User: The target is a shikimate kinase from Bacillaceae: MNDRIYLTGFMGSGKTTVGQALGKALGYQVIDTDQWIEEDQQKKIKEIFNEGGEKLFRSLETAALRELTQKKAVITTGGGIILKEENRQIMKGSGTVIFLDCAIEEVIRRTSNDDSRPLLKEKSKGDIQSMYEDRLPLYKEADIHLDTTGRSILEIVAELKSAMLK

The starting binder is a nanobody: QVQLVESGGGLVQAGGSLRLSCAASGSSIEYSTMGWYRQAPGKQREVVATSYSDGTTKYADSVKGRFTISRDNDKNTVDLQMNNLKPEDTADYYCRAIADTGRDDFDLYWGQGTQVTVSS

Predicted starting complex, target first:
């Protein structure tokens, strides 16, 4: 089993919750790339975007991934980390990449009820779906694909552990 | 902030062609989901064509084979080539960008629109 286990997936796919549960099940620390970047930069991601835009943020994701190749961890990633080819290559070259997939209808339902993400409540279903469709081929480059729709965290973690042992 | 400016609209006879252009400024469109939309008088705004960040595309059934969306990341533009135009293509045409803002969130940006009129 690899020392780095990367969780990728679209918003609302449960990466954070699954990541915490998987880390506990494996005895791995859990590291979130967005949180890592904010702590390293001493800035919120919003401020980073305001100062240098998306190009700056994607380069900081790459820098974070390079530092994380030295850790034994479950690594939860931002939904856009797969957009840059170099990021995909680092993850595939240094660990196991897991795509947590969830039906877009369920993602929309979950994000509509999530008070911690109020801006997603105001986005149209069509906008969210277009963004998902844009990213799906890149997520599918992962080593392991798991449909999380309608499954408990316990079921998801058990299946992931089984898949990584093969 | 991303700003989008459309151009290329006008009056054209049925069977003719127009090329719409969307110039983006304020940020790169390289990783953005880009689209062209239209709104005919008295109708709801509808998607016409989508340009995904990997260069692949999707079209509404009503325009397949006639319209081509293309992006140029170096010029920061997204164009819509419209061929074999029909009166029912008459509408205001809008460029839209979806831009990732991190923390599993995104912003939407719309242009002001450019008018296309197709006469019979």

Where does it sit?

Model: On a largely helical surface. With each chain numbered sequentially, the nanobody's CDR1 and CDR2 meet the target's helix around Asp134, while CDR3 reaches nonpolar Met11 and Met131 and charged Arg58 and Arg135. All structures and binding effects here are computed estimates, untested by experiment.

User: What does Y52W+R96G do?

Model: The predicted effect is strongly negative. In the binder, CDR2's Tyr52 lies against the target's Glu133 and Asp134, and CDR3's Arg96 forms a salt bridge with target Asp127. The variant has no reliable modeled placement, and neither substitution can be blamed separately.

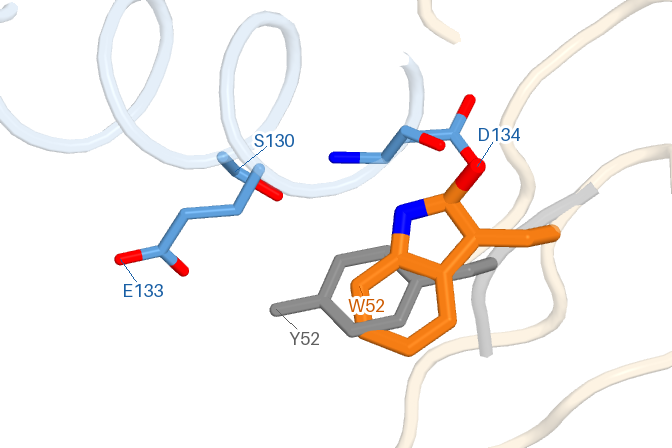
Y52W near target Ser130, Glu133 and Asp134, with the old side chain gray, the new orange and target residues blue. The close-ups each come from a single predicted structure, whose polar contacts are dashed; the text counts only contacts that most of the models share.

User: And D104A, in CDR3?

Model: It is predicted to be very harmful. Alanine still touches the target's Met11 but loses aspartate's salt bridge to Lys15 and hydrogen bond to the Gly79 backbone. The carboxylate probably anchors this stretch of loop.

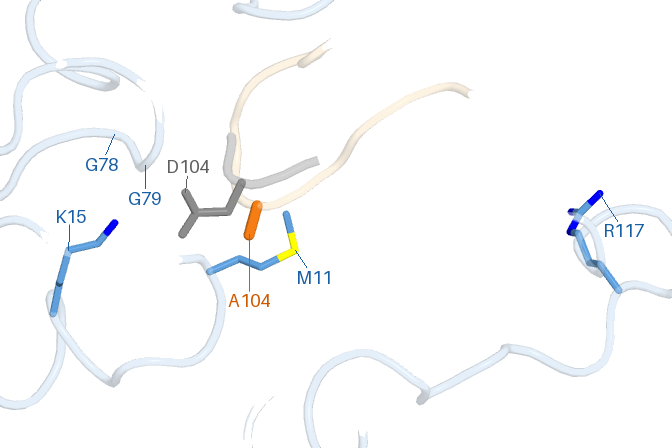
D104A with target Met11, Lys15, Gly79 and Arg117.

User: What about L108Y, further along CDR3?

Model: This too has a large negative predicted effect. Leucine rests against the target's Lys123 and Asp127, whereas tyrosine keeps only Lys123. Contacts change elsewhere too, suggesting that the ring is hard to accommodate.

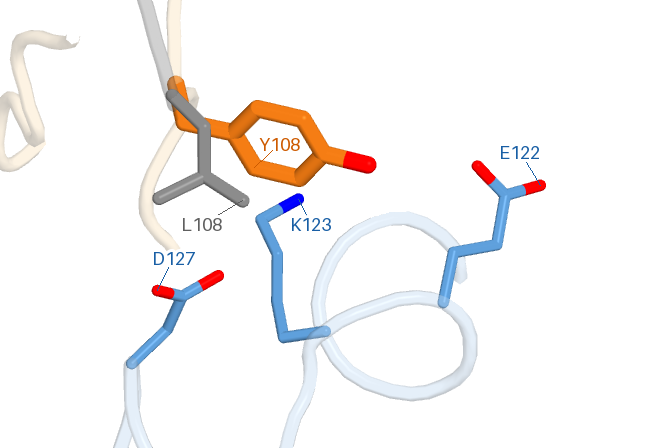
L108Y with target Glu122, Lys123 and Asp127.

User: How does Y31F fare in CDR1?

Model: It is predicted to be harmless, with no clear gain, so the starting design stays. Phenylalanine retains tyrosine's packing against the target's Glu54, Arg58 and Leu83 and adds Lys84. The hydroxyl appears dispensable.

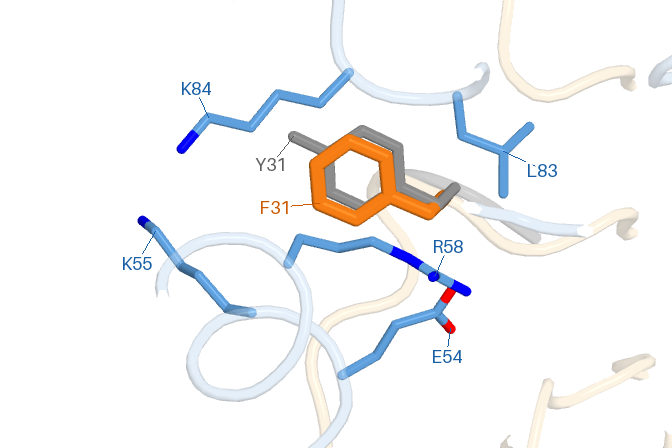
Y31F with target Glu54, Arg58, Leu83 and Lys84.

User: And Y31D?

Model: The predicted effect is positive, making this the best design so far. Aspartate gives up the ring's packing and only grazes the target's Glu54 and Lys55, but the binder shifts. Its framework Tyr37 now hydrogen-bonds to target Ser130 and Asp134, and its Tyr52 reaches target Leu83. The benefit may come from this repositioning.

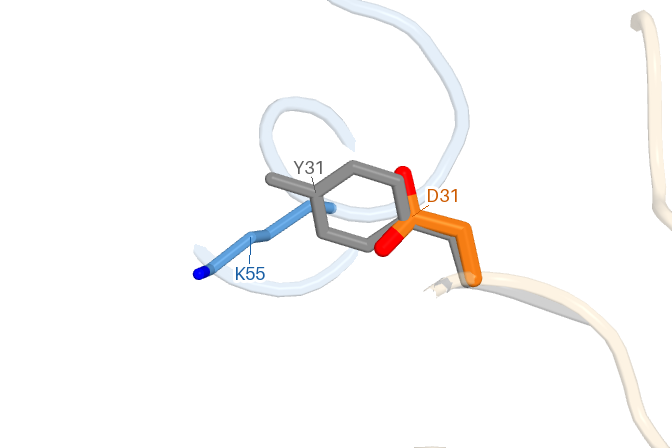
Y31D near target Lys55, with the old binder laid onto the new pose.

User: What happens with D54T in CDR2?

Model: It is predicted to be very harmful. The binder's Asp54 hydrogen-bonds to the backbone of target Glu85, despite their like charges. Threonine removes that repulsion, yet the binder finds no dependable position, so the hydrogen bond may matter more.

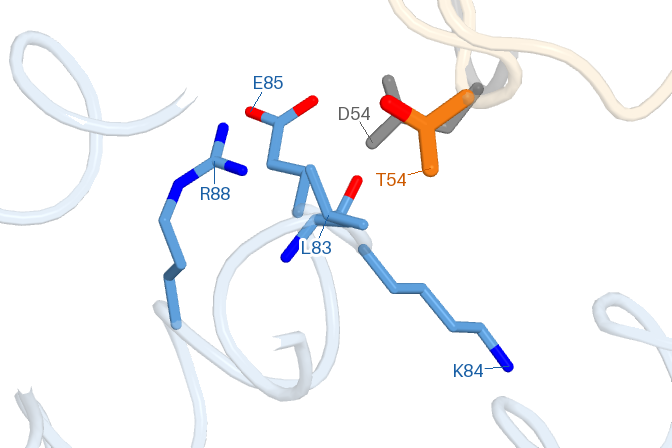
D54T near target Lys84, Glu85 and Arg88, with the variant laid onto the earlier design's pose.

User: What does L108F do?

Model: Its predicted effect is strongly negative. Leucine now touches only the target's Asp127, and phenylalanine adds Lys123 and Met131, but binder Tyr37 loses its hydrogen bond to target Ser130. As with tyrosine, a ring here may disturb the wider fit.

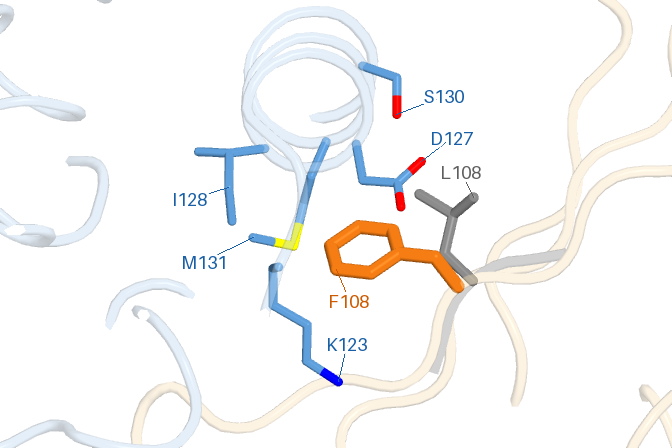
L108F with target Lys123, Asp127 and Met131.

User: And G102V, in CDR3?

Model: Valine is predicted to be harmful. Glycine skims the target's Ile45, Lys46 and Phe49, while valine presses against the latter two. Binder Asp100 loses its own contact with target Phe49, so the loop may need glycine's small size or flexibility.

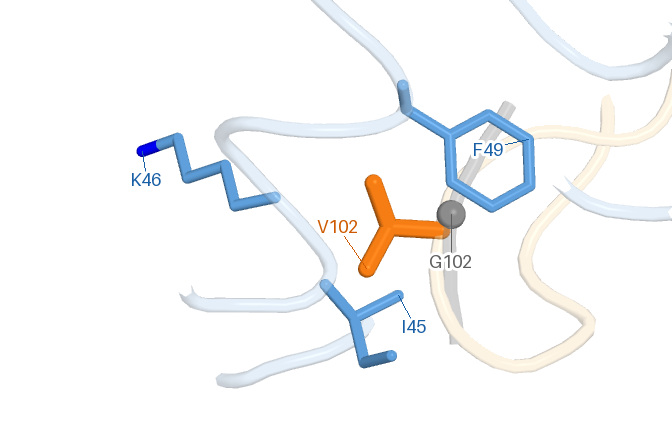
G102V with target Ile45, Lys46 and Phe49.

User: How about Y52L?

Model: The predicted effect is large and negative. Tyrosine lies against the target's Leu83, Asp134 and Leu138 and hydrogen-bonds to the Asp134 backbone. Leucine loses that bond and the Leu83 contact, probably because it lacks the hydroxyl and the ring's reach.

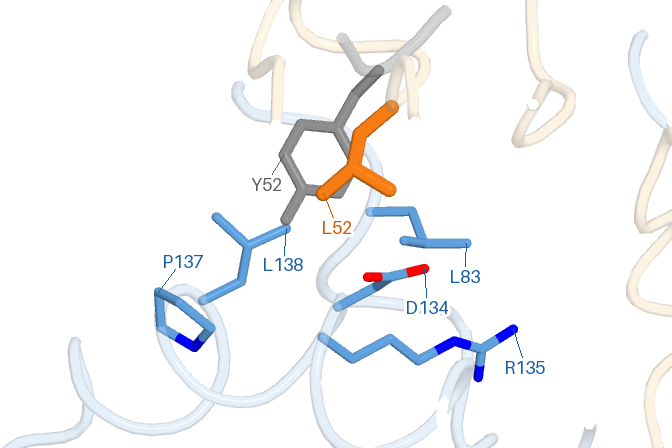
Y52L with target Leu83, Asp134 and Leu138.

User: What about K58V+A99K?

Model: The pair is predicted to be helpful and joins Y31D in the best design so far. In CDR2, Val58 keeps contact with the target's Pro137 but loses lysine's packing on Leu138 and salt bridge to Glu141. In CDR3, Lys99 only brushes target Glu54, as alanine does. These contacts don't explain the gain.

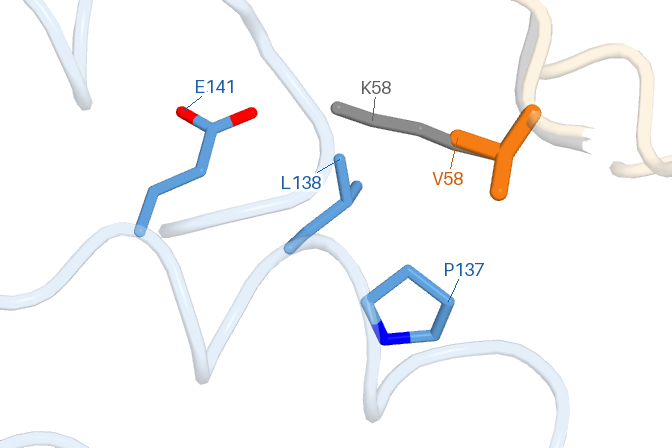
K58V with target Pro137, Leu138 and Glu141.

User: What does D105S change in CDR3?

Model: The predicted effect is neutral, and it is not kept. Serine loses the salt bridge to the target's Lys46 and most of the contact with Leu119. Those interactions may be dispensable, or offset by a new salt bridge between binder Glu30 and target Lys55.

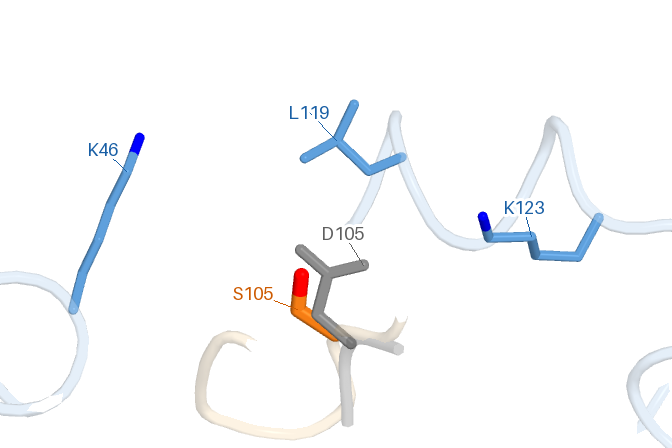
D105S with target Lys46, Leu119 and Lys123.

User: And Y52L+D104L?

Model: Together they are predicted to be very harmful. Of tyrosine's target contacts, Leu52 keeps only Leu83. Binder Asp104 now forms a salt bridge with target Arg117, which leucine can only lie against. Y52L alone already has a strongly negative predicted effect, so the share due to D104L is unclear.

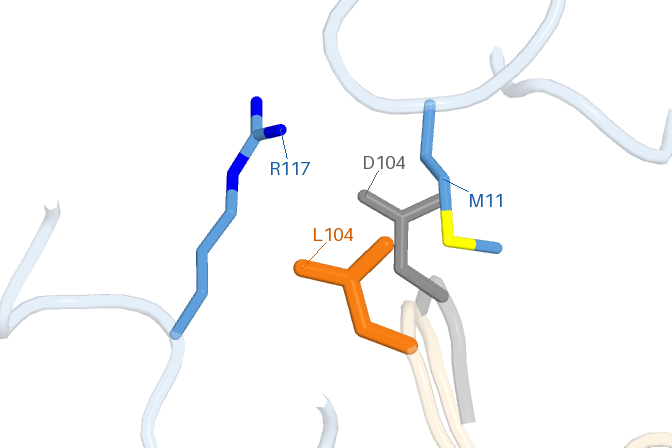
D104L with target Met11 and Arg117.

User: What happens with G102R?

Model: The predicted effect is strongly negative. Arginine reaches the target's Leu119 but puts a positive charge beside Lys46, which loses its bonds to binder Thr101 and Asp105. Repulsion may compound the cost of replacing glycine seen with valine.

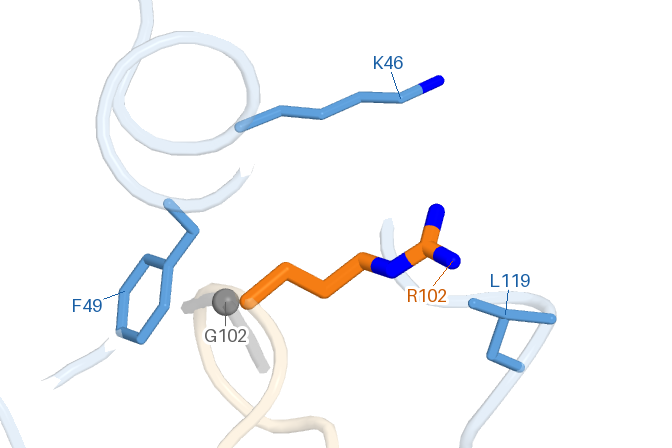
G102R with target Lys46, Phe49 and Leu119.

User: How does T101V+D105S do?

Model: This CDR3 pair is predicted to be harmless, though no improvement, and is left out. The backbone hydrogen bond from position 101 to the target's Lys46 disappears, as does the salt bridge from 105. Val101 and Ser105 only graze target Phe49 and Leu119, respectively. Bonds to that lysine seem optional.

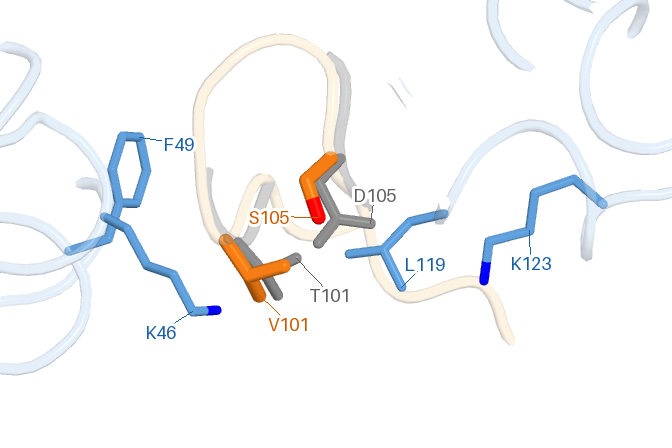
T101V+D105S with target Lys46, Phe49 and Leu119.

User: What about reverting with V58K?

Model: The predicted effect is neutral, so valine stays. Lysine regains the target's Leu138 and the salt bridge to Glu141 without evident benefit. This points to A99K as the source of the pair's earlier gain, perhaps through loop shape or overall charge.

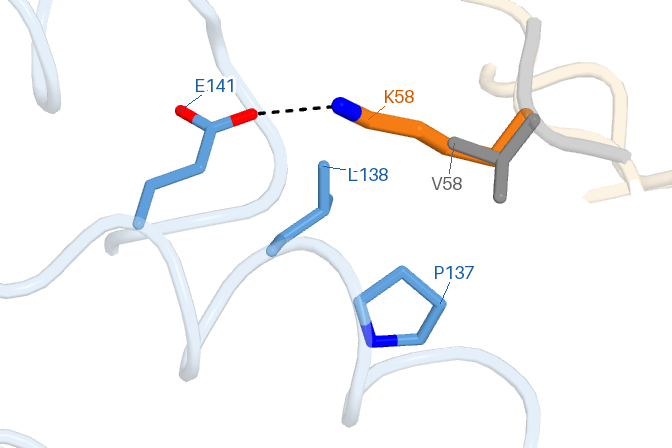
V58K with target Pro137, Leu138 and Glu141.

User: And D104E?

Model: Glutamate is predicted to be harmless but no better, so aspartate remains. It preserves the contact with the target's Met11 and the salt bridge to Arg117, and also reaches Leu120. Given the alanine result, charge seems more important here than exact length.

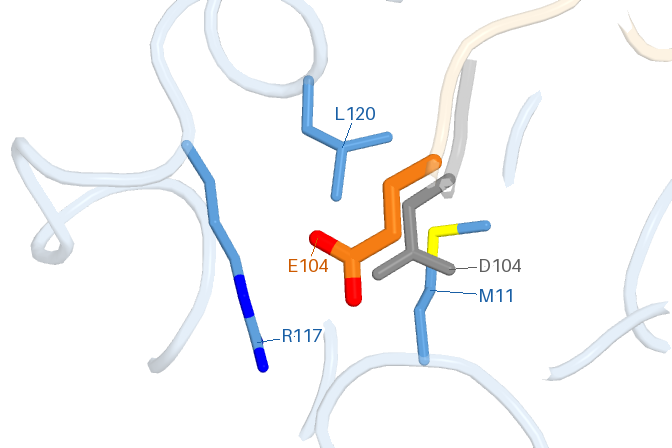
D104E with target Met11, Arg117 and Leu120.

User: What does I98S do in CDR3?

Model: Its predicted effect is positive, and it enters the best design so far. Serine touches the target's Met131 just as isoleucine does, while binder Arg96 gains packing against target Ser130 and binder Leu108 against target Met131. The smaller side chain may let its neighbors settle closer.

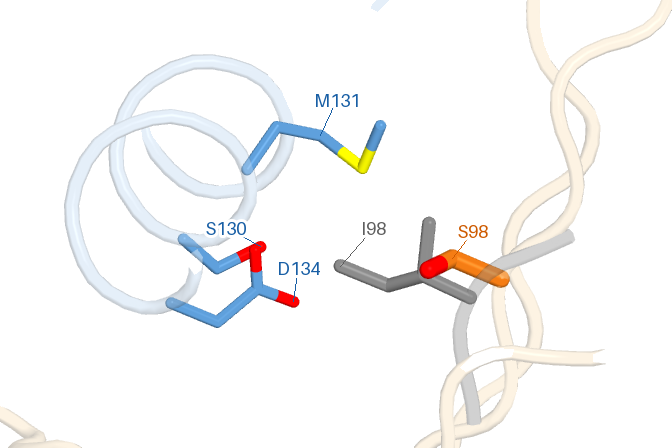
I98S with target Ser130, Met131 and Asp134.

User: And D100P, in the same loop?

Model: Proline is predicted to be very harmful. Aspartate forms salt bridges with the target's Arg58 and Arg135, lies against Phe49 and hydrogen-bonds through its backbone to Glu54. Proline keeps only packing against target Glu54. It has neither a charge nor a backbone NH, and either loss, or its rigidity, could be responsible.

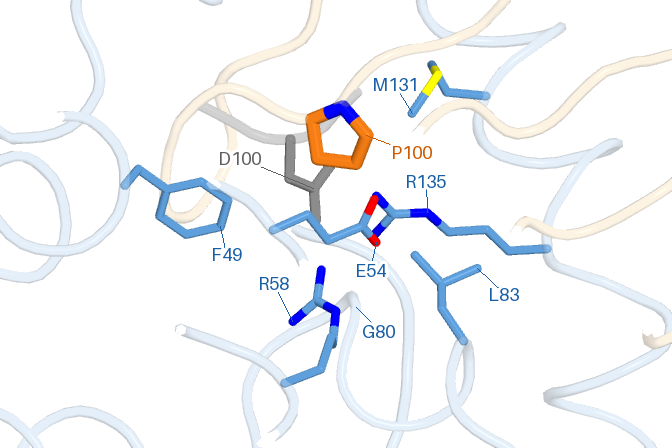
D100P with target Phe49, Glu54, Arg58 and Arg135.

User: Which design comes out best overall?

Model: The one carrying Y31D+K58V+I98S+A99K, which has a confidently modeled interface and a strongly positive predicted effect relative to the start: QVQLVESGGGLVQAGGSLRLSCAASGSSIEDSTMGWYRQAPGKQREVVATSYSDGTTVYADSVKGRFTISRDNDKNTVDLQMNNLKPEDTADYYCRASKDTGRDDFDLYWGQGTQVTVSS

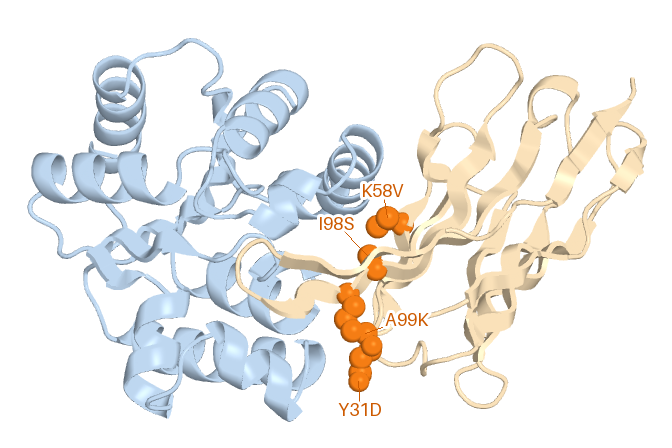
The final complex, with the target pale blue, the binder pale orange and side chains that differ from the start as orange spheres.

User: What does this target want from a binder?

Model: The predictions favor acidic CDR3 side chains facing the target's arginines: Asp100 for Arg58 and Arg135, and aspartate or glutamate at 104 for Arg117. In CDR2, they favor Tyr52 against target Leu83, Leu138 and the Asp134 backbone, and Asp54 by the Glu85 backbone. Binder Arg96 pairs with target Asp134, and binder Phe106 lies among target Met11, Ile128 and Met131, though neither is varied alone.

Modest size is favored at several binder positions: aspartate at 31, serine at 98, glycine at 102 and leucine at 108. Lysine appears preferable at 99 for reasons the contacts leave open, while 58, 101 and 105 tolerate the changes tried.

The predictions argue against rings at 108, bulk at 102 (especially a positive charge beside target Lys46), leucine at 52, and removing the carboxylate at 54, 100 or 104.